Q: The target is DNA-directed RNA polymerase subunit Rpo11 from Thermoplasma acidophilum: MQRERTAESSLRVISKEKNSITVEMINYDNTLLRTLVEEILKDDQVDEARYYIKHPVIDNPQIYVRVKSGKPQSAIKRAVRKLSKLYEDLGTQFQKEFQRYESDHMIKAVE

The starting antibody Fv, with heavy (HC) and light (LC) chains each numbered sequentially, is: VH: QVQLQESGPGLVKPSQTLSLTCSFSGFELDIDDENFGWIRQPSGKGLEWLAYIYENDNKRYNPSLKSRLTISKDTSKNQVSLKITSVTAADTAVYFCARIDGSQLDYWGQGTLVTVSS VL: DIQMTQSTSSLSASVGDRVTITCRASQRIKMRFAWYQQKPGKAVKLLIYYASTLQSGVPSRFSGSGSGTDYTLTISSLQQEDFATYFCQQLDDSSGTFGQGTKLEIK

In silico complex, binder last:
Amino acid sequence: MQRERTAESSLRVISKEKNSITVEMINYDNTLLRTLVEEILKDDQVDEARYYIKHPVIDNPQIYVRVKSGKPQSAIKRAVRKLSKLYEDLGTQFQKEFQRYESDHMIKAVE
Amino acid sequence: QVQLQESGPGLVKPSQTLSLTCSFSGFELDIDDENFGWIRQPSGKGLEWLAYIYENDNKRYNPSLKSRLTISKDTSKNQVSLKITSVTAADTAVYFCARIDGSQLDYWGQGTLVTVSS
Amino acid sequence: DIQMTQSTSSLSASVGDRVTITCRASQRIKMRFAWYQQKPGKAVKLLIYYASTLQSGVPSRFSGSGSGTDYTLTISSLQQEDFATYFCQQLDDSSGTFGQGTKLEIK
Repeated sequence: MQRERTAESSLRVISKEKNSITVEMINYDNTLLRTLVEEILKDDQVDEARYYIKHPVIDNPQIYVRVKSGKPQSAIKRAVRKLSKLYEDLGTQFQKEFQRYESDHMIKAVE
Repeated sequence: QVQLQESGPGLVKPSQTLSLTCSFSGFELDIDDENFGWIRQPSGKGLEWLAYIYENDNKRYNPSLKSRLTISKDTSKNQVSLKITSVTAADTAVYFCARIDGSQLDYWGQGTLVTVSS
Repeated sequence: DIQMTQSTSSLSASVGDRVTITCRASQRIKMRFAWYQQKPGKAVKLLIYYASTLQSGVPSRFSGSGSGTDYTLTISSLQQEDFATYFCQQLDDSSGTFGQGTKLEIK
């Protein structure tokens, strides 16, 4: 069965406490969520971060973040910024390599 | 582009208070969401952390200088400040500000030399 | 406080060499560990964070490894612009202490 998004991805804060937040990730892909949680866990201020789905067929995934100090939503924002920079750098690396390869393997027209 | 720049007095007399300011520009997020630190380096020596400031005004100070240090953040001016009271010649150093991003200092200023001399 | 020791204060090498710089923590840390490059008159530059993750914009000849107490920075083929002082730092639960630095000089 082919999955099609008829509604745009969105976020909903389910609960927020002094040092923790839980966010419902509506129409987000699980691979994205896994990568995001891994990056959040690299933050020194983060005690715990995980994603979880109560019922995979009918529930949206949720992410939970708890911090030692500061704001959990800020830790999420910084992690997203870091991932954005990593993908920008990856794009630049592909650009450089494709240009190098084209220079080394230029296809000559057959006369 | 993210930029940080330190501003300081250049020369301070012993026993006075050293005041430093770091100005920021080019950030992708609101400065409310950003964390900052001050680090110093005496001539020919290594780096010494001084103070870190996090969101919600949470602060950490180097225990060896703790009673003399005050760090603050002014989000309306995009500035972080450090004060060091009762300075001596041992406080002569290049002073750096930096952004804390996760568990590392991802952007640093150029540094500003402060000399404590009579 | 966690002490960070860089046992080598100065290292001589030539362009093209493979160089390894080491740093040891006085107790185990949780990979919250970074490497920095410092050149005179320039801002300090982050190279590696989380022990082995390359910072955006840093050349791929730099790599980091290690866990627990022992960490290394490797430059696979030294370039002229890599002659600098290299610092390690931990940002685990105790403090943000730096190693003493390793100066990489032209042989």

A: All structures and binding effects here are predictions, not measurements, and may be mistaken.

Q: The first candidate puts serine in place of HC Leu29, alanine in place of HC Gln104 and aspartate in place of LC Lys30. What happens?

A: The leucine rests against target Lys77 and Arg78, the glutamine grazes target Lys82, and the lysine has no steady partner. Predicted affinity is far lower than at the start. No reliable bound arrangement emerges, so contacts cannot explain why.

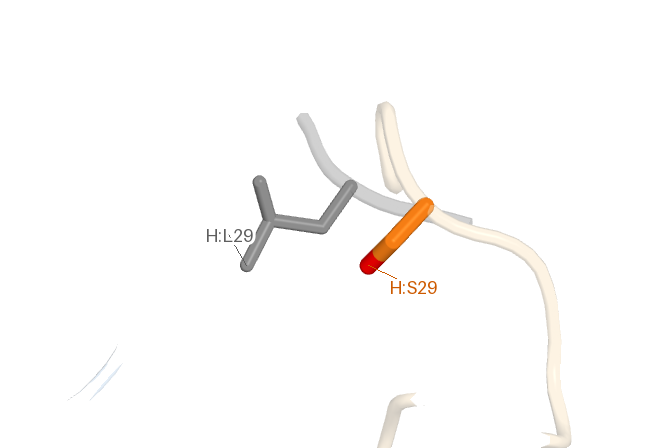
Serine (orange) in place of HC Leu29 (gray, overlaid from the old binder), with no target residue (otherwise blue) near enough to draw. Throughout, dashed lines are the polar contacts of just the one model drawn; the text counts only contacts that most of the models share.

Q: What about serine in place of HC Leu29 with proline in place of HC Glu34, which salt-bridges target Arg81?

A: Predicted affinity is about unchanged. Neither new residue holds a contact, but HC Asp30 and Ile31 settle against target Lys77 and Arg81, suggesting that the loop compensates.

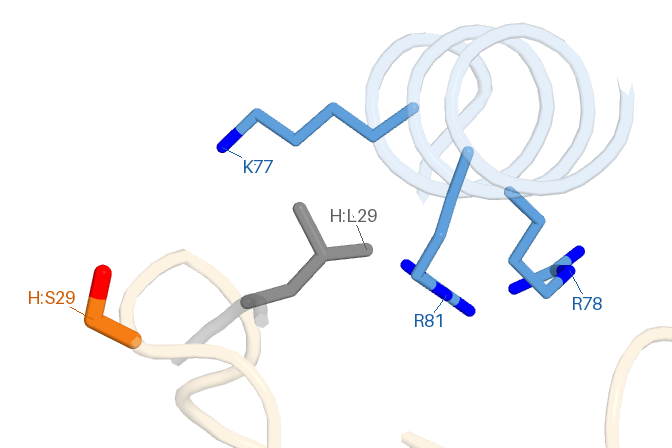
Serine in place of HC Leu29, with target Lys77, Arg78 and Arg81.

Q: And tyrosine in place of nothing but a hydrogen is a big step, so how about the similarly bulky phenylalanine in place of HC Gly102, with arginine in place of LC Thr53?

A: The glycine skims target Asp43, Asp44 and Lys82, and the threonine skims target Lys42. The candidate is predicted to bind about equally well. The ring lies against target Glu39, Lys42, Asp43, Arg78, Ala79 and Lys82. The arginine pairs with target Glu39 but approaches positive Lys42, and HC Glu28 releases target Arg81, possibly cancelling the gains.

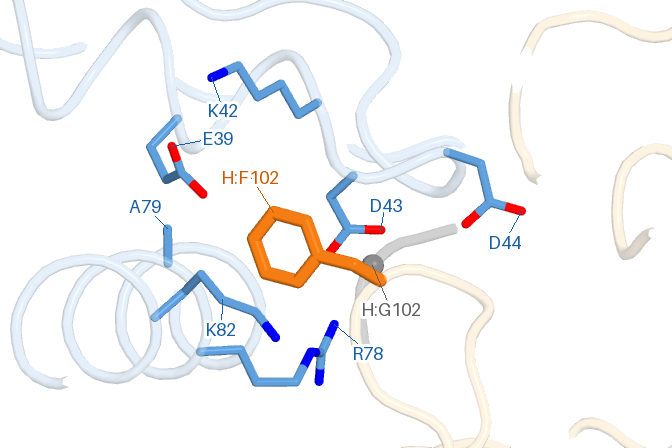
Phenylalanine in place of HC Gly102, with target Glu39, Lys42, Arg78 and Lys82.

Q: How does tyrosine in place of HC Leu29 fare with asparagine in place of LC Tyr49, a framework residue touching target Lys82?

A: The modelled interface holds level. The new tyrosine meets target Lys77 and Arg81 and hydrogen-bonds to the Lys77 backbone, while the asparagine has no lasting contact. Gain and loss may balance.

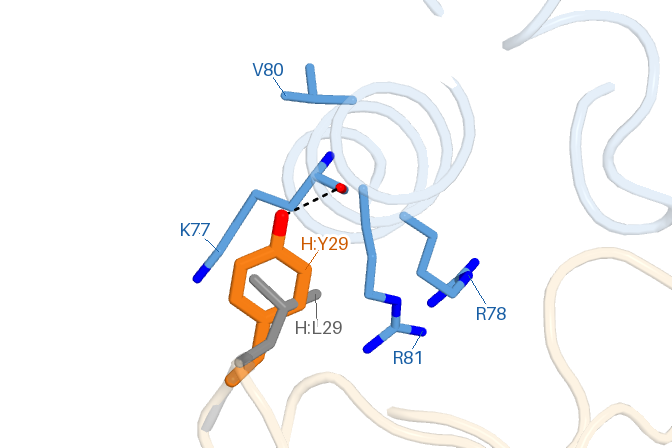
Tyrosine in place of HC Leu29, with target Lys77, Arg78 and Arg81.

Q: Suppose glycine goes in place of HC Asn56, phenylalanine in place of HC Gly102 and histidine in place of LC Leu91?

A: The asparagine hydrogen-bonds to the backbone of target Gly70, and the leucine brushes target Asp44. This candidate is predicted to bind better and becomes the running best. The phenylalanine covers the same helical patch as before, and HC Ser103 again bonds to target Asp44, while the glycine and histidine touch little. Ring packing plausibly helps, but no edit is isolated.

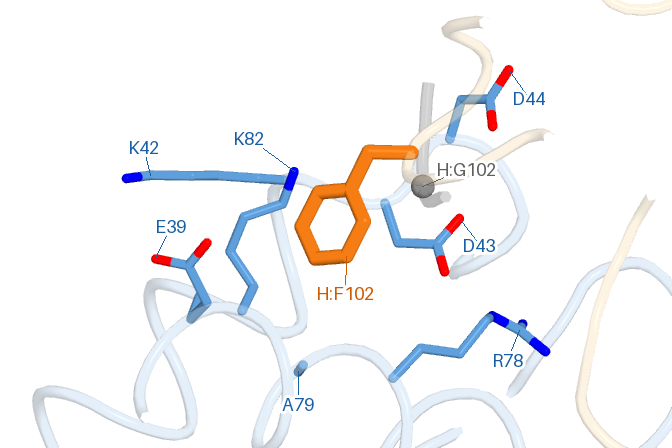
Phenylalanine in place of HC Gly102, with target Glu39, Lys42, Ala79 and Lys82.

Q: What of tyrosine in place of HC Arg60 and leucine in place of LC Asp93, where neither old residue has a steady contact?

A: The modelled interface improves, and both edits carry forward. The leucine leans on target Gln45, and the tyrosine just reaches target Ser69. Added packing may help, as may removing a negative charge near target Asp44.

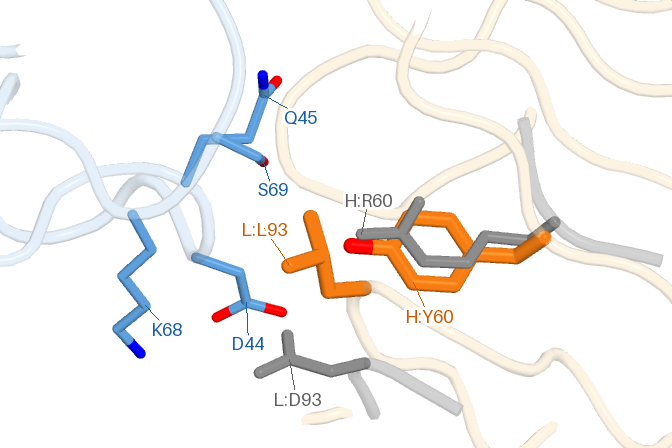
Leucine in place of LC Asp93 and tyrosine in place of HC Arg60, with target Asp44, Gln45, Lys68 and Ser69.

Q: And aspartate in place of HC Glu55, alone?

A: The glutamate salt-bridges target Arg78, bonds to Gln45 and lies against Gly70, Lys71 and Ser74. Predicted affinity is higher, making this the running best. Aspartate keeps both polar links and adds a hydrogen bond to the backbone of target Lys71. The shorter acid seems to fit this loop more neatly.

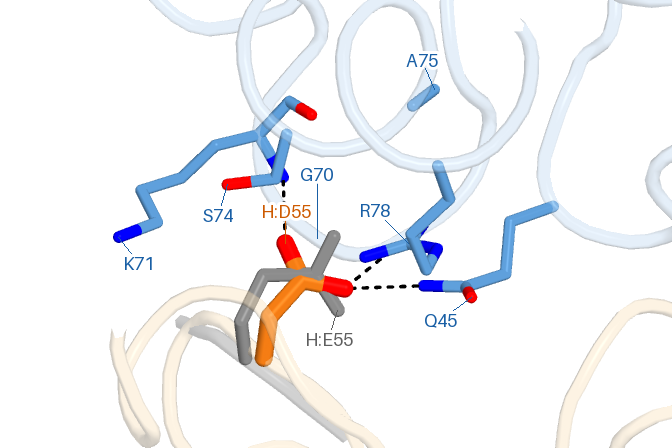
Aspartate in place of HC Glu55, with target Gln45, Lys71 and Arg78.

Q: Now take glutamate in place of HC Asp55, arginine in place of HC Tyr60 and glycine in place of LC Leu93.

A: In the running best, the tyrosine has no steady partner, while the leucine nestles against target Asp44, Gln45 and Lys68. The modelled interface deteriorates sharply. Glycine retains only a backbone bond to target Asp44, and LC Arg32 loses its salt bridge there. Lost packing probably compounds the longer acid's cost.

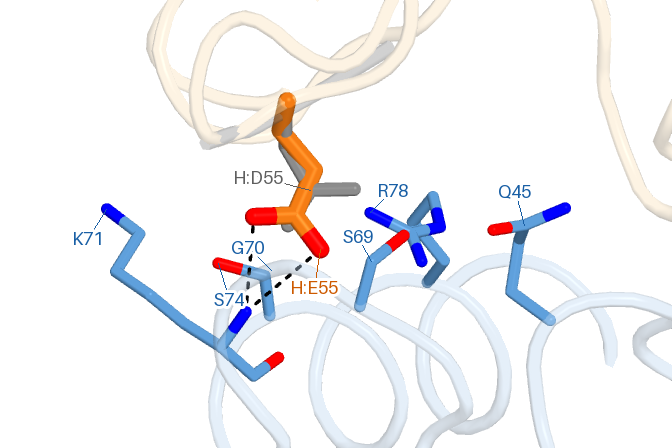
Glutamate in place of HC Asp55, with target Gly70, Lys71 and Arg78.

Q: What follows from proline in place of HC Leu29, glutamate in place of HC Asp55 and aspartate in place of HC Asn58?

A: The leucine now touches target Lys77, Arg78 and Arg81, and the asparagine grazes target Ser69 and Gly70. The candidate is predicted to bind far worse. HC Asp58 hydrogen-bonds to both loop residues, but proline gives up most of the helix contact and may constrain its own loop unfavorably.

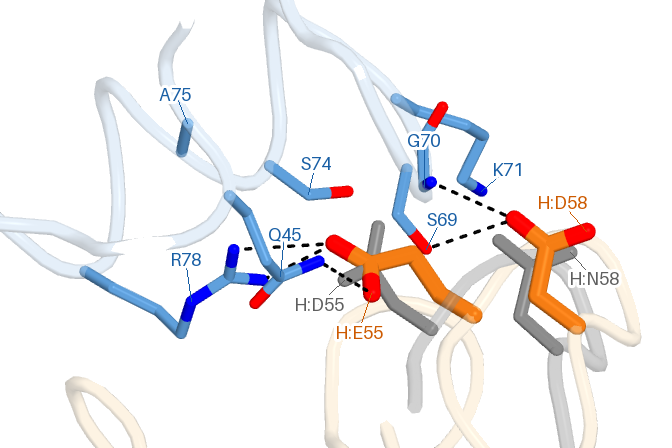
Glutamate in place of HC Asp55 and aspartate in place of HC Asn58, with target Ser69, Gly70 and Arg78.

Q: How about tryptophan in place of HC Phe102, glutamate in place of LC Tyr50 and lysine in place of LC Leu93?

A: All three old residues pack against the target, the tyrosine at Lys42. Predicted affinity is much lower. Tryptophan misses target Arg78 and Ala79, and neither charged newcomer finds a partner. The damage may be spread across all three sites.

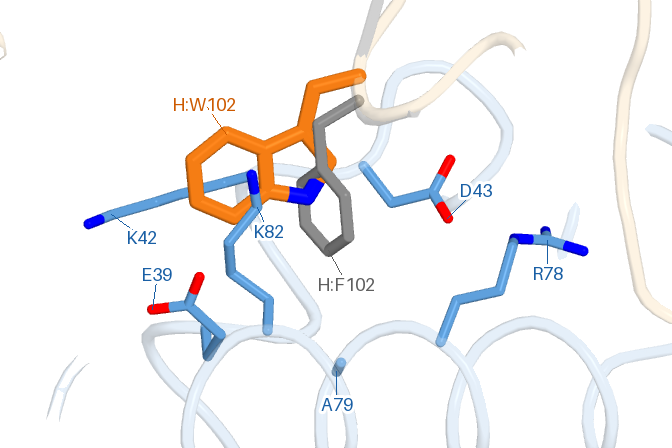
Tryptophan in place of HC Phe102, with target Glu39, Lys42 and Lys82.

Q: And glutamate in place of HC Asp55, plus lysine in place of LC His91, which lacks a steady contact?

A: This is predicted to bind worse. The lysine stays unengaged, and the glutamate keeps target Arg78 but misses Gln45. The longer acid could be enough to explain the decline.

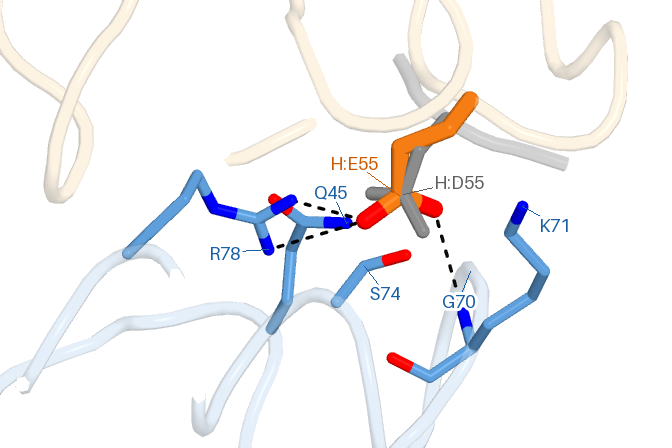
Glutamate in place of HC Asp55, with target Gln45, Ser74 and Arg78.

Q: What does arginine in place of HC Phe102 do on the ring's helical patch?

A: Predicted affinity stays about level. Arginine salt-bridges target Glu39 and bonds to the Arg78 backbone, but salt bridges from HC Asp101 to target Lys82 and from LC Arg32 to target Asp44 disappear. It looks like an even trade, and phenylalanine stays.

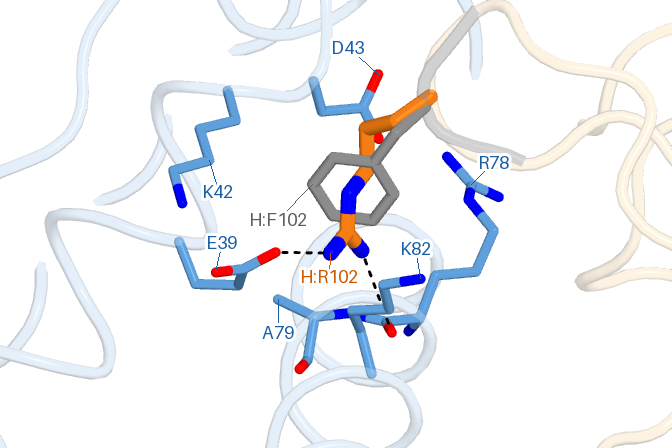
Arginine in place of HC Phe102, with target Glu39, Arg78 and Lys82.

Q: HC Ser103 hydrogen-bonds to target Asp44. What about tyrosine in its place?

A: The modelled interface deteriorates. Tyrosine only brushes target Lys42 and Asp44, the bond is gone, and LC Leu93 loses its packing with target Asp44 and Lys68. The site apparently suits a small hydroxyl side chain.

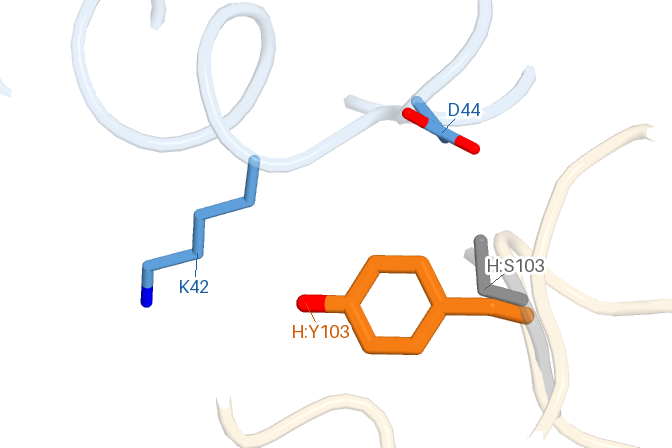
Tyrosine in place of HC Ser103, with target Lys42 and Asp44.

Q: Consider glutamate in place of HC Asp55 with asparagine in place of HC Gly56, which skims target Lys71.

A: Predicted affinity is lower. Asparagine regains its bond to the backbone of target Gly70, but glutamate lacks the one to Lys71. This again fits a preference for aspartate.

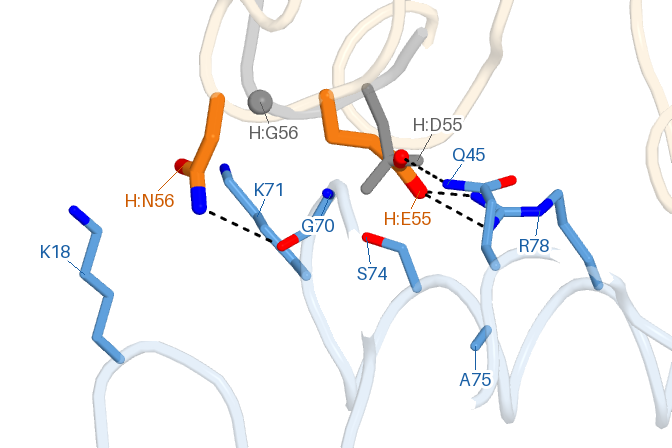
Glutamate in place of HC Asp55 and asparagine in place of HC Gly56, with target Gly70, Lys71 and Arg78.

Q: What if proline in place of HC Leu29, glutamate in place of HC Asp55 and lysine in place of LC His91 come together?

A: The candidate is predicted to bind far worse. Proline leaves the target helix, and the lysine salt-bridges target Asp44 while LC Arg32 stops doing so. The other two edits cost less without proline, which points to it as an added burden.

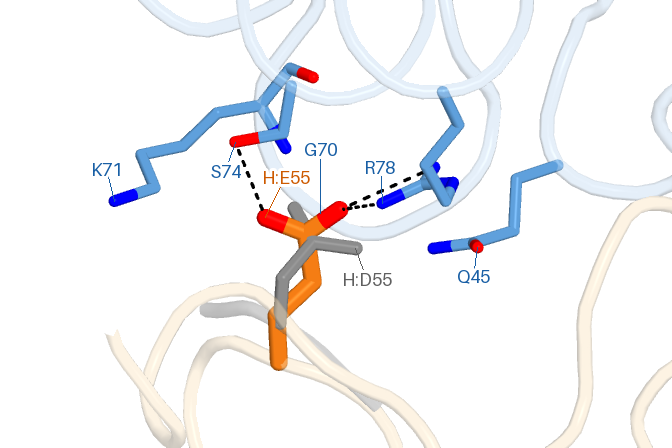
Glutamate in place of HC Asp55, with target Gly70, Ser74 and Arg78.

Q: And glutamate in place of HC Asp101, which salt-bridges target Arg81 and Lys82?

A: The modelled interface is about as good. Only the Arg81 bridge remains, but LC Tyr49 bonds to target Lys82, perhaps compensating.

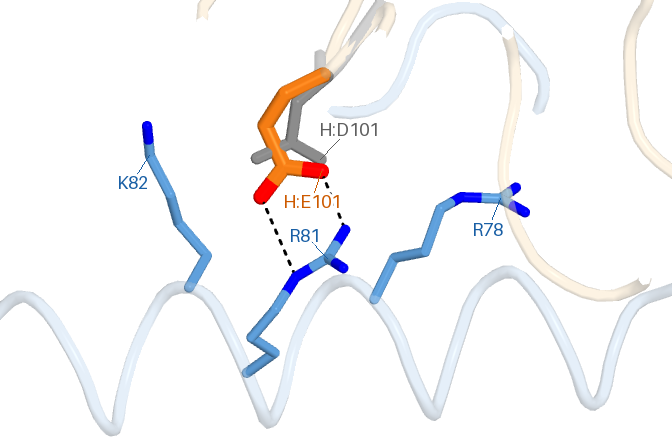
Glutamate in place of HC Asp101, with target Arg78, Arg81 and Lys82.

Q: How do leucine in place of HC Arg99 and tyrosine in place of LC Ser56 fare?

A: The arginine sits near the like charge of target Arg81, while the serine touches target Lys85 and bonds to Asp89. Predicted affinity is far lower. The leucine hardly reaches target Arg81, and the tyrosine spreads over target Lys82, Lys85 and Asp89 without that bond. HC Leu29 and Phe102 both lose target Arg78, suggesting that the binder shifts.

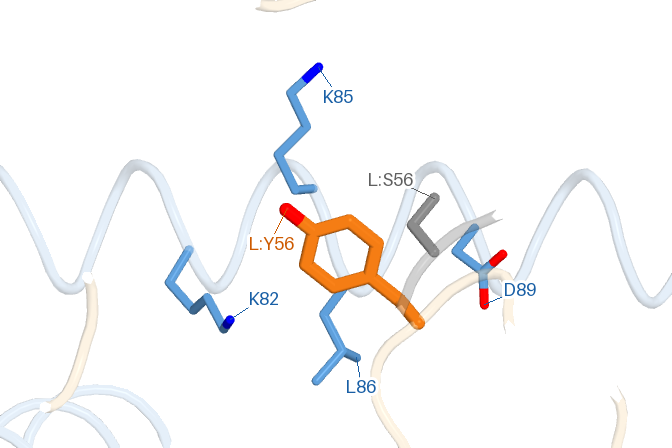
Tyrosine in place of LC Ser56, with target Lys82, Lys85 and Asp89.

Q: What about tyrosine in place of HC Phe102, on that helical patch?

A: It is predicted to bind about the same. Tyrosine hydrogen-bonds to target Glu39 but gives up packing with Arg78 and Ala79, seemingly an even exchange.

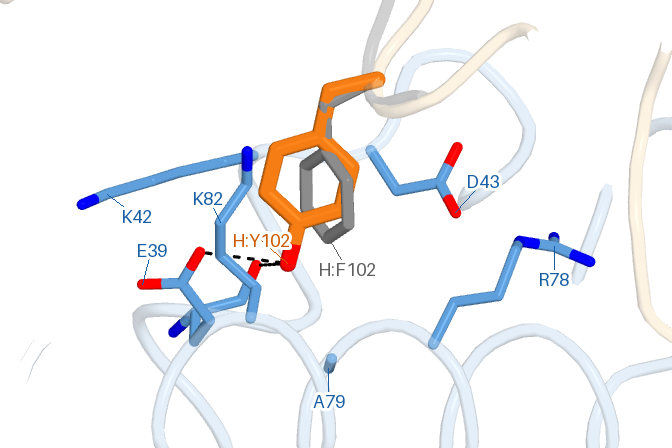
Tyrosine in place of HC Phe102, with target Glu39, Arg78 and Ala79.

Q: Which design is best overall?

A: The one carrying HC Asp55, Gly56, Tyr60 and Phe102 with LC His91 and Leu93. It is predicted to bind far better than the start, with moderate confidence in the modelled interface: VH: QVQLQESGPGLVKPSQTLSLTCSFSGFELDIDDENFGWIRQPSGKGLEWLAYIYDGDNKYYNPSLKSRLTISKDTSKNQVSLKITSVTAADTAVYFCARIDFSQLDYWGQGTLVTVSS VL: DIQMTQSTSSLSASVGDRVTITCRASQRIKMRFAWYQQKPGKAVKLLIYYASTLQSGVPSRFSGSGSGTDYTLTISSLQQEDFATYFCQQHDLSSGTFGQGTKLEIK

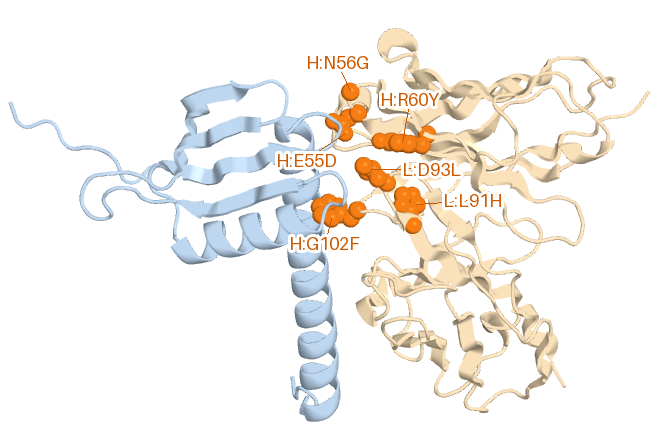
The final complex, with the target pale blue, the binder pale orange and changed side chains as orange spheres.

Q: What does this target want from a binder?

A: The predictions favor acids facing target Lys77, Arg78, Arg81 and Lys82, supplied by HC Asp33, Glu34, Asp55 and Asp101. The clearest preference is aspartate over glutamate at HC 55. A large side chain covers the helices from HC 102, where phenylalanine, tyrosine and arginine fare similarly. Around target Asp44 and Gln45, the predictions favor small, polar HC Ser103, positive LC Arg32 and nonpolar LC Leu93.

They disfavor tyrosine at HC 103 and probably proline at HC 29, although that position can accommodate serine or tyrosine. Combined edits also warn, less specifically, against glycine or lysine at LC 93, glutamate at LC 50, and leucine at HC 99 paired with tyrosine at LC 56.